# Designing a nanobody against a Phenylobacterium Hpt domain-containing protein

The target is an Hpt domain-containing protein from Phenylobacterium: MSETSNSSGKTVDFAYLERFAAGDRGVVREVLELFLQQAAIWAPQLEGAPTGWRDVAHTIKGAARGVGAGVLGDLCEAAETEGETALPAMQQGLDRAVAEIEAYLAQA

The starting nanobody, numbered sequentially along its chain: QWQLVESGGGLVQAGGSLRLSCTASGFIFDVALVGWYRQTAGNEREWVAFIFWDGSTRYADSVKGRFTISRDNAKNTVYLQMNSLKPEDTAVYYCATPDYYSEHESSWGQGTPVTVSS

Predicted starting complex, target first:
């Protein structure tokens, strides 16, 4: 069985990533662990909208879409297009995706 | 519609080496990760390796120490260097990238066949 339940408000589509990995749960876990490692690097690079934050947003957009975090990917695209005023929503989206991935990985 | 093109397959003797290429034009900038997979007749595709946008890599246990995935940003190309090849590495090799918004779950081209003879 794919994921046993859909949580209302989830922003990461883990079933998508599981389908891409063709049933290899080790691959799913490795990909998500790499995302978490990178998120710890990205998050401080966004604080205070420093020069180059759009490049960071672009990178997060690609990574988010690659792991099934489409909501975060859309928030990153909005930040790239609309600028600094959309950055807080993107940062909240990143935090949410991280929390969801951590919860997913904590399950056995 | 995004697409990755595989090349570099061929016939090689056991113990030999081969380098596969996966090329995307204008694509690399938005691709979060690129994976190599392989498939033998009648079997499911098997993951081989992933490379992330930052150069981080992961490998299937069956190929660790023998295969190396890398990328060349200047050429928009991801490589799979396959050393110490064994007959069980015989397969069609595919590169792929997950694309959440594509109506196609992944674009899997025809792949590049690798045959390892004893």

All structures and binding effects described here are computed predictions, not measurements.

1. Provided threonine stands in place of Val31 and glutamine in place of Ala32, the binder's hold on the target is predicted to tighten. Neither original CDR1 residue makes a steady contact, whereas Thr31 rests against target Thr59 and Gln32 grazes target Gly62, Arg65 and Gly66. Engaging this helix may outweigh some packing lost by binder Arg58 and Tyr100. Both replacements enter the running best.

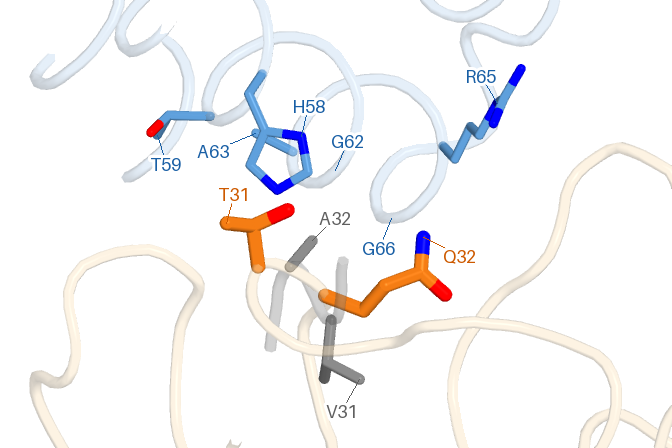
Threonine in place of Val31 and glutamine in place of Ala32, with old side chains gray, new ones orange, and target residues including Thr59, Gly62 and Arg65 blue. Dashes in these pictures mark polar contacts in a single prediction; some don't hold up in repeat predictions, and the text doesn't count them.

2. The bottom line on phenylalanine in place of Asp99 is poorer predicted binding. This CDR3 position hydrogen-bonds to target Tyr16 through its backbone with either side chain. The ring finds no new partner, so it may simply put a hydrophobic group where a polar one is more comfortable. Asp99 stays.

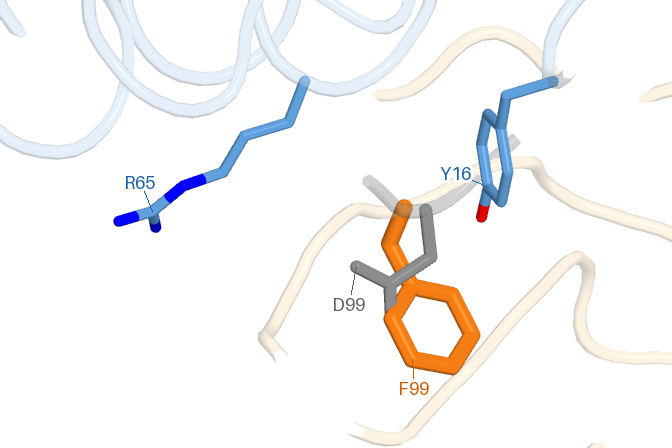
Phenylalanine in place of Asp99, with target Tyr16 and Arg65.

3. In this binder, methionine in place of Asp99 reduces computed binding. The backbone hydrogen bond to target Tyr16 gives way to a glancing contact. Since phenylalanine keeps that bond and also does worse, removal of the small, charged aspartate is the likelier common cause. The running best is unchanged.

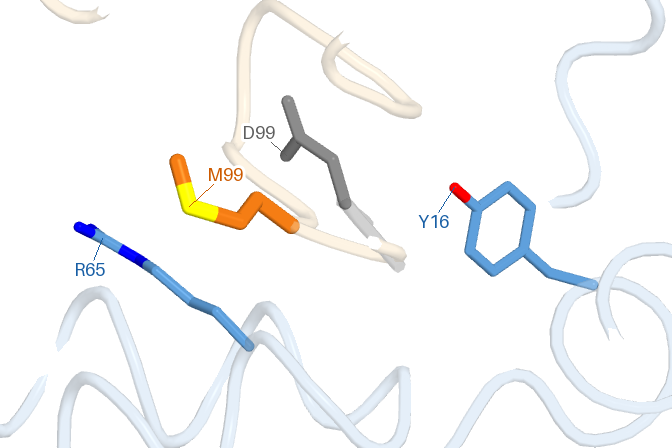
Methionine in place of Asp99, with target Tyr16 and Arg65.

4. Once it has tyrosine in place of Phe50 and isoleucine in place of Asp99, the binder is expected to bind more loosely. In CDR2, Tyr50 adds a hydrogen bond to the backbone of target Phe20 and still lies against target Phe20 and Val27, but loses target Val31. Ile99 preserves the backbone bond to target Tyr16, and some packing appears elsewhere. The result fits a cost for hydrophobic residues at position 99, although the tyrosine's share is unknown. Neither is kept.

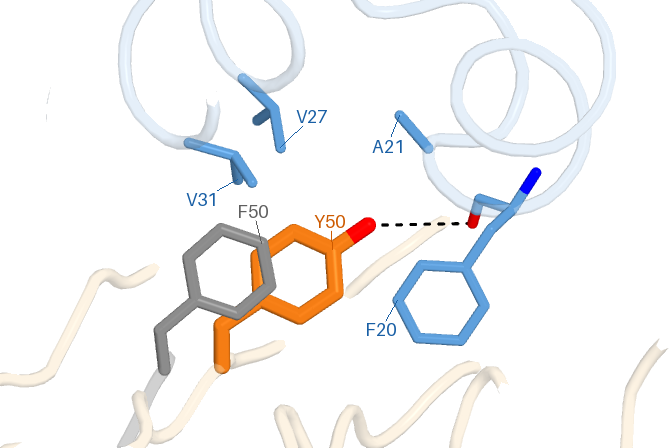
Tyrosine in place of Phe50, with target Phe20, Ala21, Val27 and Val31.

5. With asparagine in place of Arg58 and isoleucine in place of Glu103, the binder's modelled hold loosens. Arg58 in CDR2 forms a salt bridge with target Glu30, to which the shorter, neutral asparagine offers only a hydrogen bond. Ile103 in CDR3 gains contact with target Tyr16, while binder Leu33 loses target Phe20. The missing charge pair is a plausible cause, and both replacements are dropped.

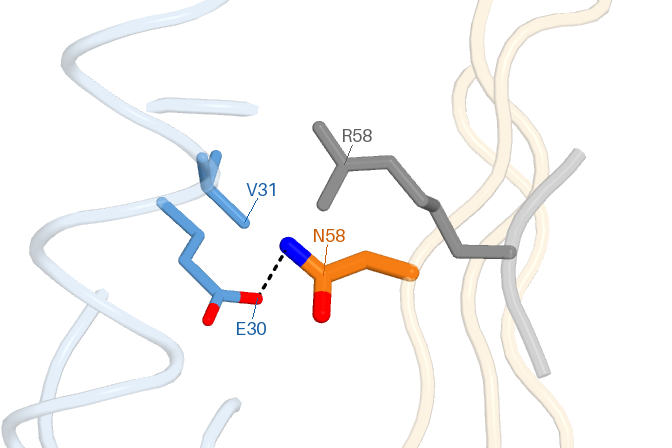
Asparagine in place of Arg58, with target Glu30 and Val31.

6. For leucine in place of Gln32, aspartate in place of Leu33, lysine in place of Tyr100 and aspartate in place of Ser102, the bottom line is far poorer predicted binding. The variant cannot be placed reliably on the target, so its contacts are unknown. In the running best, Leu33 sits against target Phe20 and Val31, and Tyr100 against target Asp13, Gly68 and Gly70. Burying a carboxylate at position 33 could be especially costly, but this trial does not isolate it. All four are discarded.

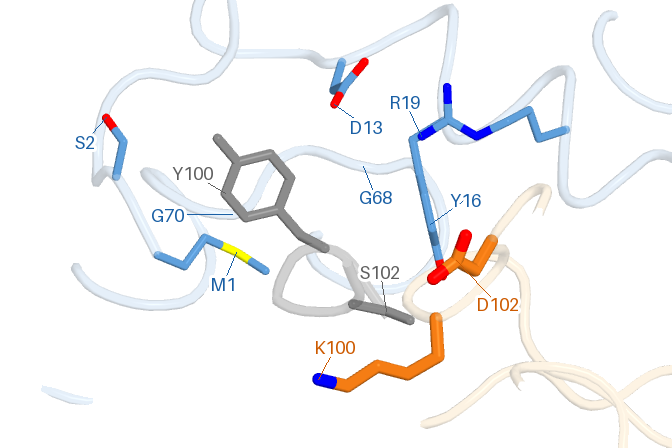
Lysine in place of Tyr100 and aspartate in place of Ser102, overlaid on the earlier pose with target Asp13, Tyr16, Arg19, Gly68 and Gly70.

7. In this binder, proline in place of Thr97 together with arginine in place of Tyr100 greatly reduces predicted binding. Again no trustworthy arrangement of the complex emerges. Thr97 only brushes target Tyr16 and Phe20, but proline restricts the backbone and might redirect CDR3 from its base. A positive charge at position 100, shared with the previous trial, is another possible cause. The running best stands.

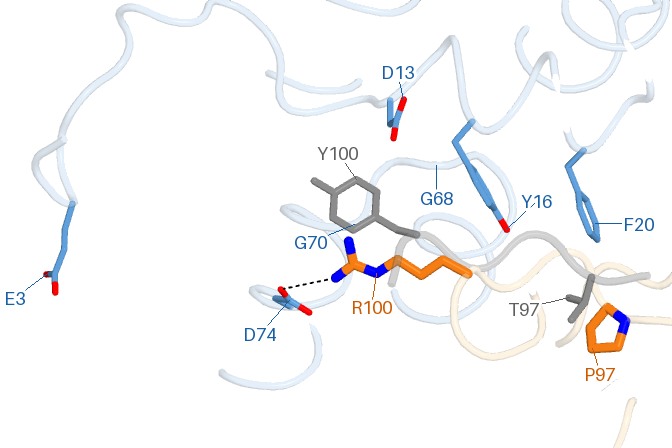
Proline in place of Thr97 and arginine in place of Tyr100, with target Asp13, Tyr16, Phe20, Gly68 and Gly70.

8. Once tryptophan is in place of Phe52, the binder is predicted to bind more loosely. Either ring at this CDR2 position meets target Val31 and Leu34. With the larger one, however, neighboring binder Trp53 loses its contacts with target Phe35 and Trp42, which suggests that the extra bulk crowds it. Phe52 is retained.

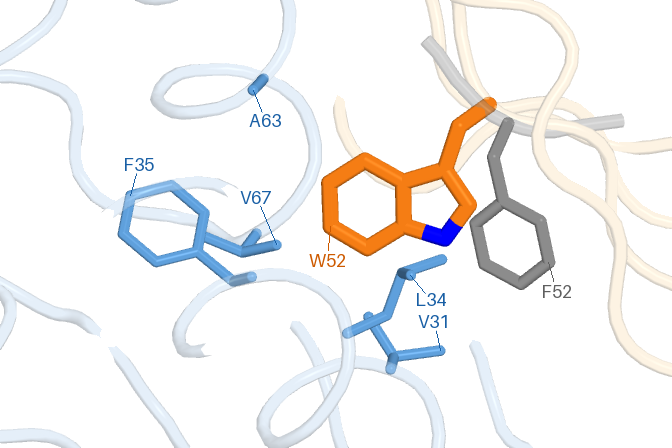
Tryptophan in place of Phe52, with target Val31, Leu34 and Phe35.

9. Given threonine in place of Ile28, valine in place of Thr31, alanine in place of Gln32 and tyrosine in place of His104, the binder's computed hold stays about the same. Binder Val31 lies against target His58, Thr59 and Gly62, while the other three new residues have no steady partner. This set undoes the first trial without evident cost, so the value of Thr31 and Gln32 may depend on their surroundings. It is not carried forward.

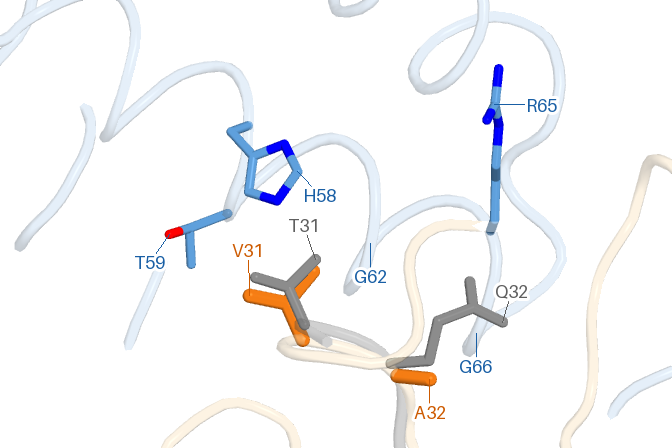
Valine in place of Thr31 and alanine in place of Gln32, with target His58, Thr59, Gly62 and Arg65.

10. The bottom line on glycine in place of Tyr100 is essentially unchanged predicted binding. The ring's contacts with target Asp13, Gly68 and Gly70 disappear. Instead, Gly100 bonds backbone to backbone with target Gly70, and binder Tyr101 hydrogen-bonds to the backbone of target Val71. The ring thus appears dispensable, perhaps because the loop can compensate. The running best keeps Tyr100.

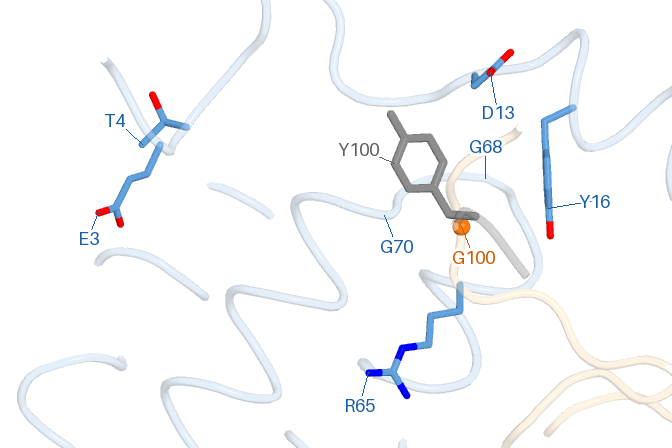
Glycine in place of Tyr100, with target Asp13, Arg65, Gly68 and Gly70.

11. In this binder, methionine in place of Leu33, lysine in place of Arg58, proline in place of Tyr100 and isoleucine in place of Ser106 together boost predicted binding. Ser106 has no steady contact, but Ile106 lays a hydrophobic side chain against target Tyr16, Arg19 and Phe20. Lys58 preserves the salt bridge to target Glu30 and adds packing against that residue and target Val27. Met33 covers target Phe20 and Val31 as leucine does, and Pro100 merely skims target Arg65. The added packing plausibly outweighs the contacts lost, though no single replacement can be credited. All four join the running best.

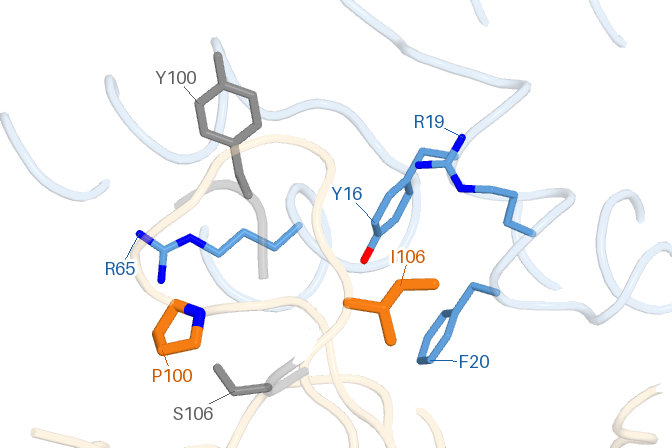
Proline in place of Tyr100 and isoleucine in place of Ser106, with the old binder overlaid on the new pose beside target Tyr16, Arg19, Phe20 and Arg65.

12. Once proline is in place of Glu103, the binder is expected to bind more tightly. Glutamate rests against target Gly70, which proline only grazes, so direct contact does not explain the gain. Binder Pro98 does recover its packing with target Tyr16. Proline may favor a useful CDR3 shape, or removing a negative charge near target Asp74 may help. Pro103 is carried forward.

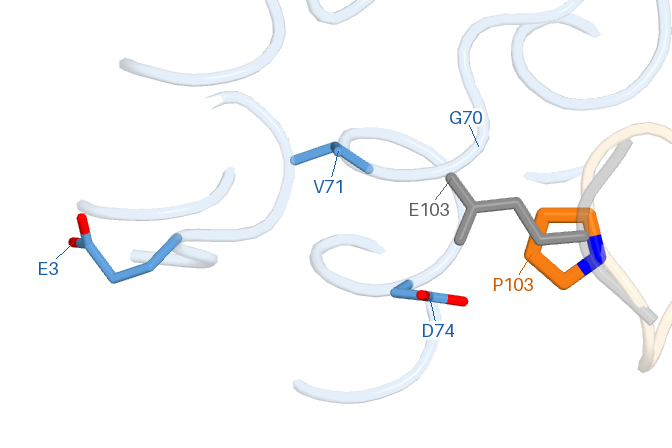
Proline in place of Glu103, with target Gly70, Val71 and Asp74.

13. With glycine in place of Pro103, the binder's hold is predicted to loosen. Proline's light contact with target Gly70 becomes equally faint contact with target Tyr16, Gly68 and Gly70. Both residues are neutral, so charge cannot be the whole story here, and glycine's flexibility may make the loop costlier to order. Pro103 stays.

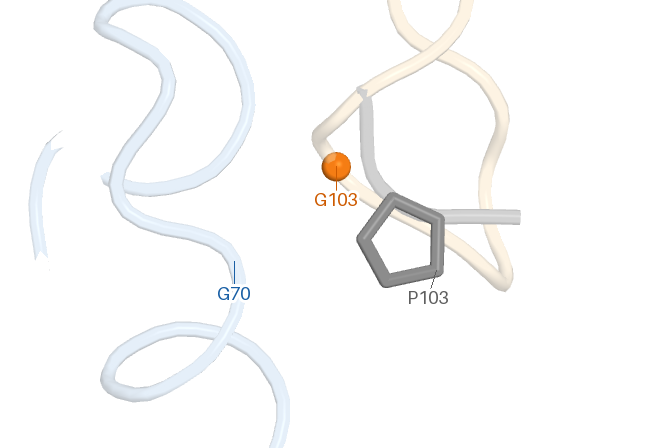
Glycine in place of Pro103, with target Gly70.

14. For asparagine in place of His104, the bottom line is improved modelled binding. In the running best, this CDR3 histidine hydrogen-bonds to target Asp13 and, through its backbone, to target Arg19. Asparagine instead nestles against target Asp13, Tyr16 and Gly68 and hydrogen-bonds to the backbone of target Gly70. The compact amide seems to fit this junction of loops and helices better. Elsewhere, binder Tyr37 and Phe50 gain packing with target Phe20 and Ala21 respectively, while binder Trp47 loses target Asp24. Asn104 enters the running best.

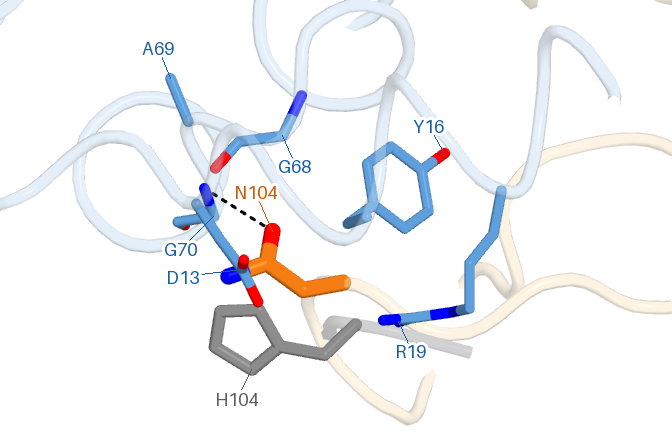
Asparagine in place of His104, with target Asp13, Tyr16, Arg19, Gly68 and Gly70.

15. In this binder, glutamate in place of Asp30 sharply reduces computed binding. Both acids touch and hydrogen-bond to target His58, but binder Met33 loses target Val31 and binder Phe50 loses target Ala21. The extra methylene may shift the binder as it preserves the CDR1 bond, although the contacts do not account for so large a drop. Asp30 is retained.

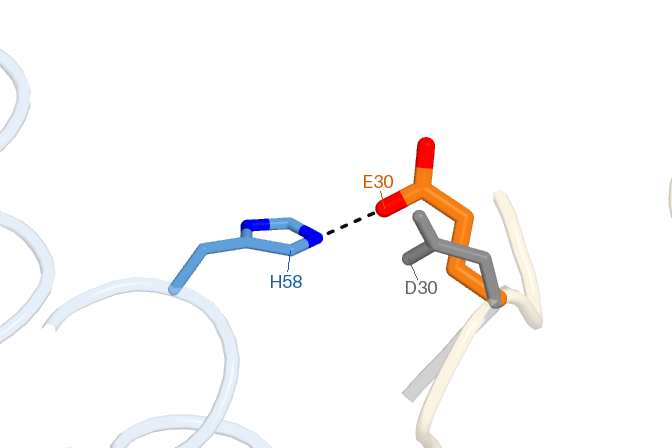
Glutamate in place of Asp30, with target His58.

16. Once it carries lysine in place of Asp30 and tyrosine in place of Pro98, the binder is predicted to bind much as before. Lys30 still touches target His58 but makes no hydrogen bond. In CDR3, Tyr98 keeps target Arg65 and trades target Phe20 for Tyr16. The effects may be small or may cancel, so neither replacement is shown to be harmless alone. The running best is unchanged.

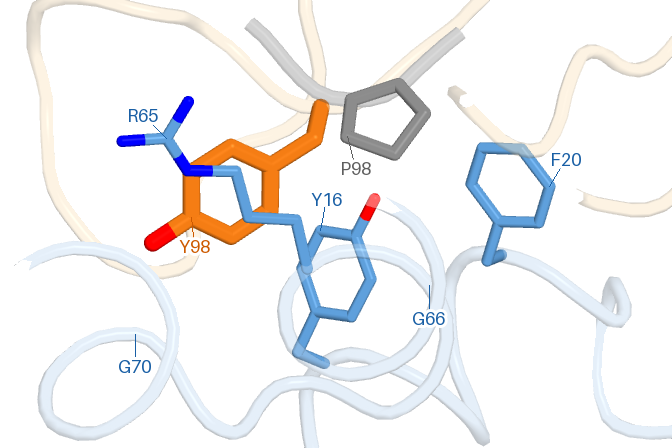
Tyrosine in place of Pro98, with target Tyr16, Phe20 and Arg65.

17. Given serine in place of Ile28, glycine in place of Thr31, alanine in place of Gln32 and phenylalanine in place of Met33, the binder's predicted hold loosens greatly. Thr31 hydrogen-bonds to the backbone of target His58 and lies against target His58 and Thr59, whereas Gly31 only brushes target Gly62. Binder Asp30 loses its grip on His58 as well. Phe33 keeps methionine's partners, and Ser28 and Ala32 have no steady ones. Release of CDR1 from this helix is a likely explanation, and the set is discarded.

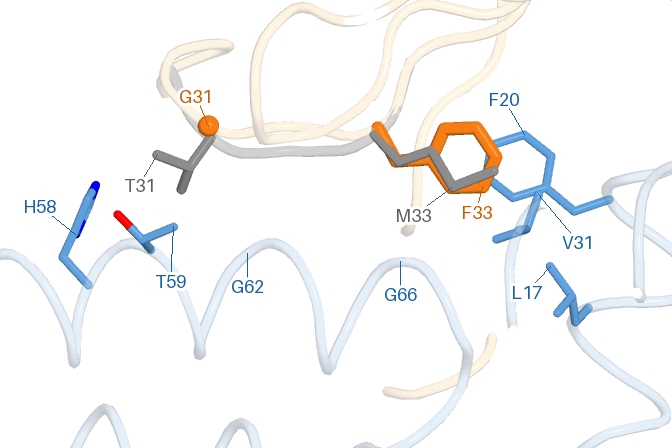
Glycine in place of Thr31 and phenylalanine in place of Met33, with target Phe20, Val31, His58, Thr59 and Gly62.

18. The bottom line on histidine in place of Pro103 is little change in expected binding. Proline just grazes target Gly70 and Asp74, while histidine hydrogen-bonds to the Gly70 backbone and to Asp74 and also meets target Val71. However, binder Asn104 loses its own bond to Gly70. The new contacts may only repay that loss and the loss of proline's rigidity. Pro103 remains.

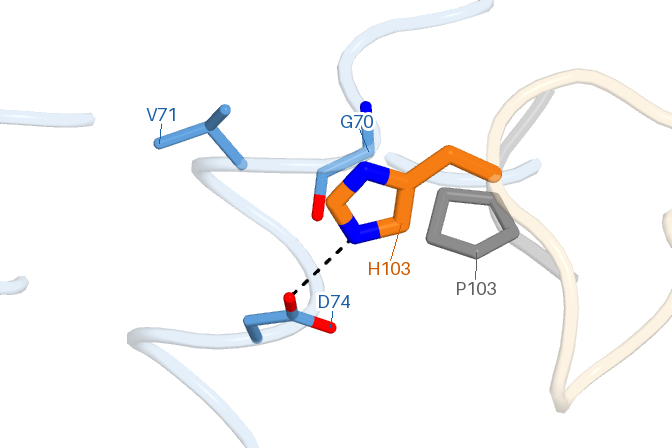
Histidine in place of Pro103, with target Gly70, Val71 and Asp74.

19. In this binder, glycine in place of each of Thr31, Asp54 and Pro100, with arginine in place of Lys58, greatly reduces predicted binding. The variant has no reliable placement from which to read contacts. It removes side chains that meet target His58 and Thr59 (binder Thr31) and target Gln38 (binder Asp54), and may slacken all three binding loops. Arginine is a less likely cause, since it pairs with target Glu30 in earlier designs. None is kept.

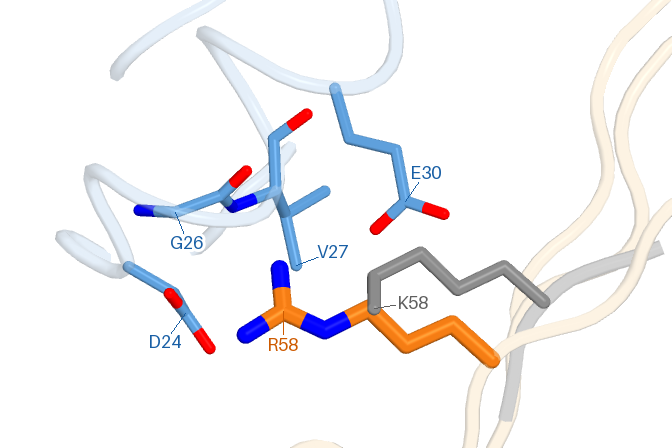
Arginine in place of Lys58, with target Asp24, Val27 and Glu30.

The best design overall comes from trial 14, with a confidently modelled interface and far better predicted binding than the start. It carries the replacements Thr31, Gln32, Met33, Lys58, Pro100, Pro103, Asn104 and Ile106.

Its sequence: QWQLVESGGGLVQAGGSLRLSCTASGFIFDTQMVGWYRQTAGNEREWVAFIFWDGSTKYADSVKGRFTISRDNAKNTVYLQMNSLKPEDTAVYYCATPDPYSPNEISWGQGTPVTVSS

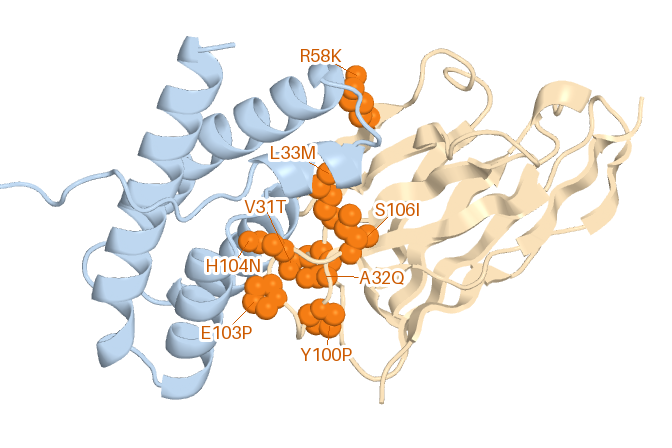
The whole final complex, with the target pale blue, the binder pale orange and side chains that differ from the start as orange spheres.

Against this target, the predictions favor hydrophobic cover for the helical surface around Tyr16, Phe20, Val27, Val31 and Leu34. Binder Met33, Phe50, Phe52, Trp53, Pro98 and Ile106 supply it, helped by framework Tyr37 and Trp47. Around that core they favor well-fitted polar groups: binder Asp30 and Thr31 at target His58 and Thr59, binder Asp54 at target Gln38, a positive side chain at position 58 for target Glu30, and a compact amide at 104 for the backbone of target Gly70. Position 103 does about equally well with proline or histidine, and position 100 needs no ring.

The predictions disfavor hydrophobic replacements at binder position 99, tryptophan at 52, glutamate at 30, and glycine or glutamate at 103. With less certainty, because these come only in combinations, they also argue against a negative charge at 33, proline at 97, a positive charge at 100, and glycine at 31 or 54.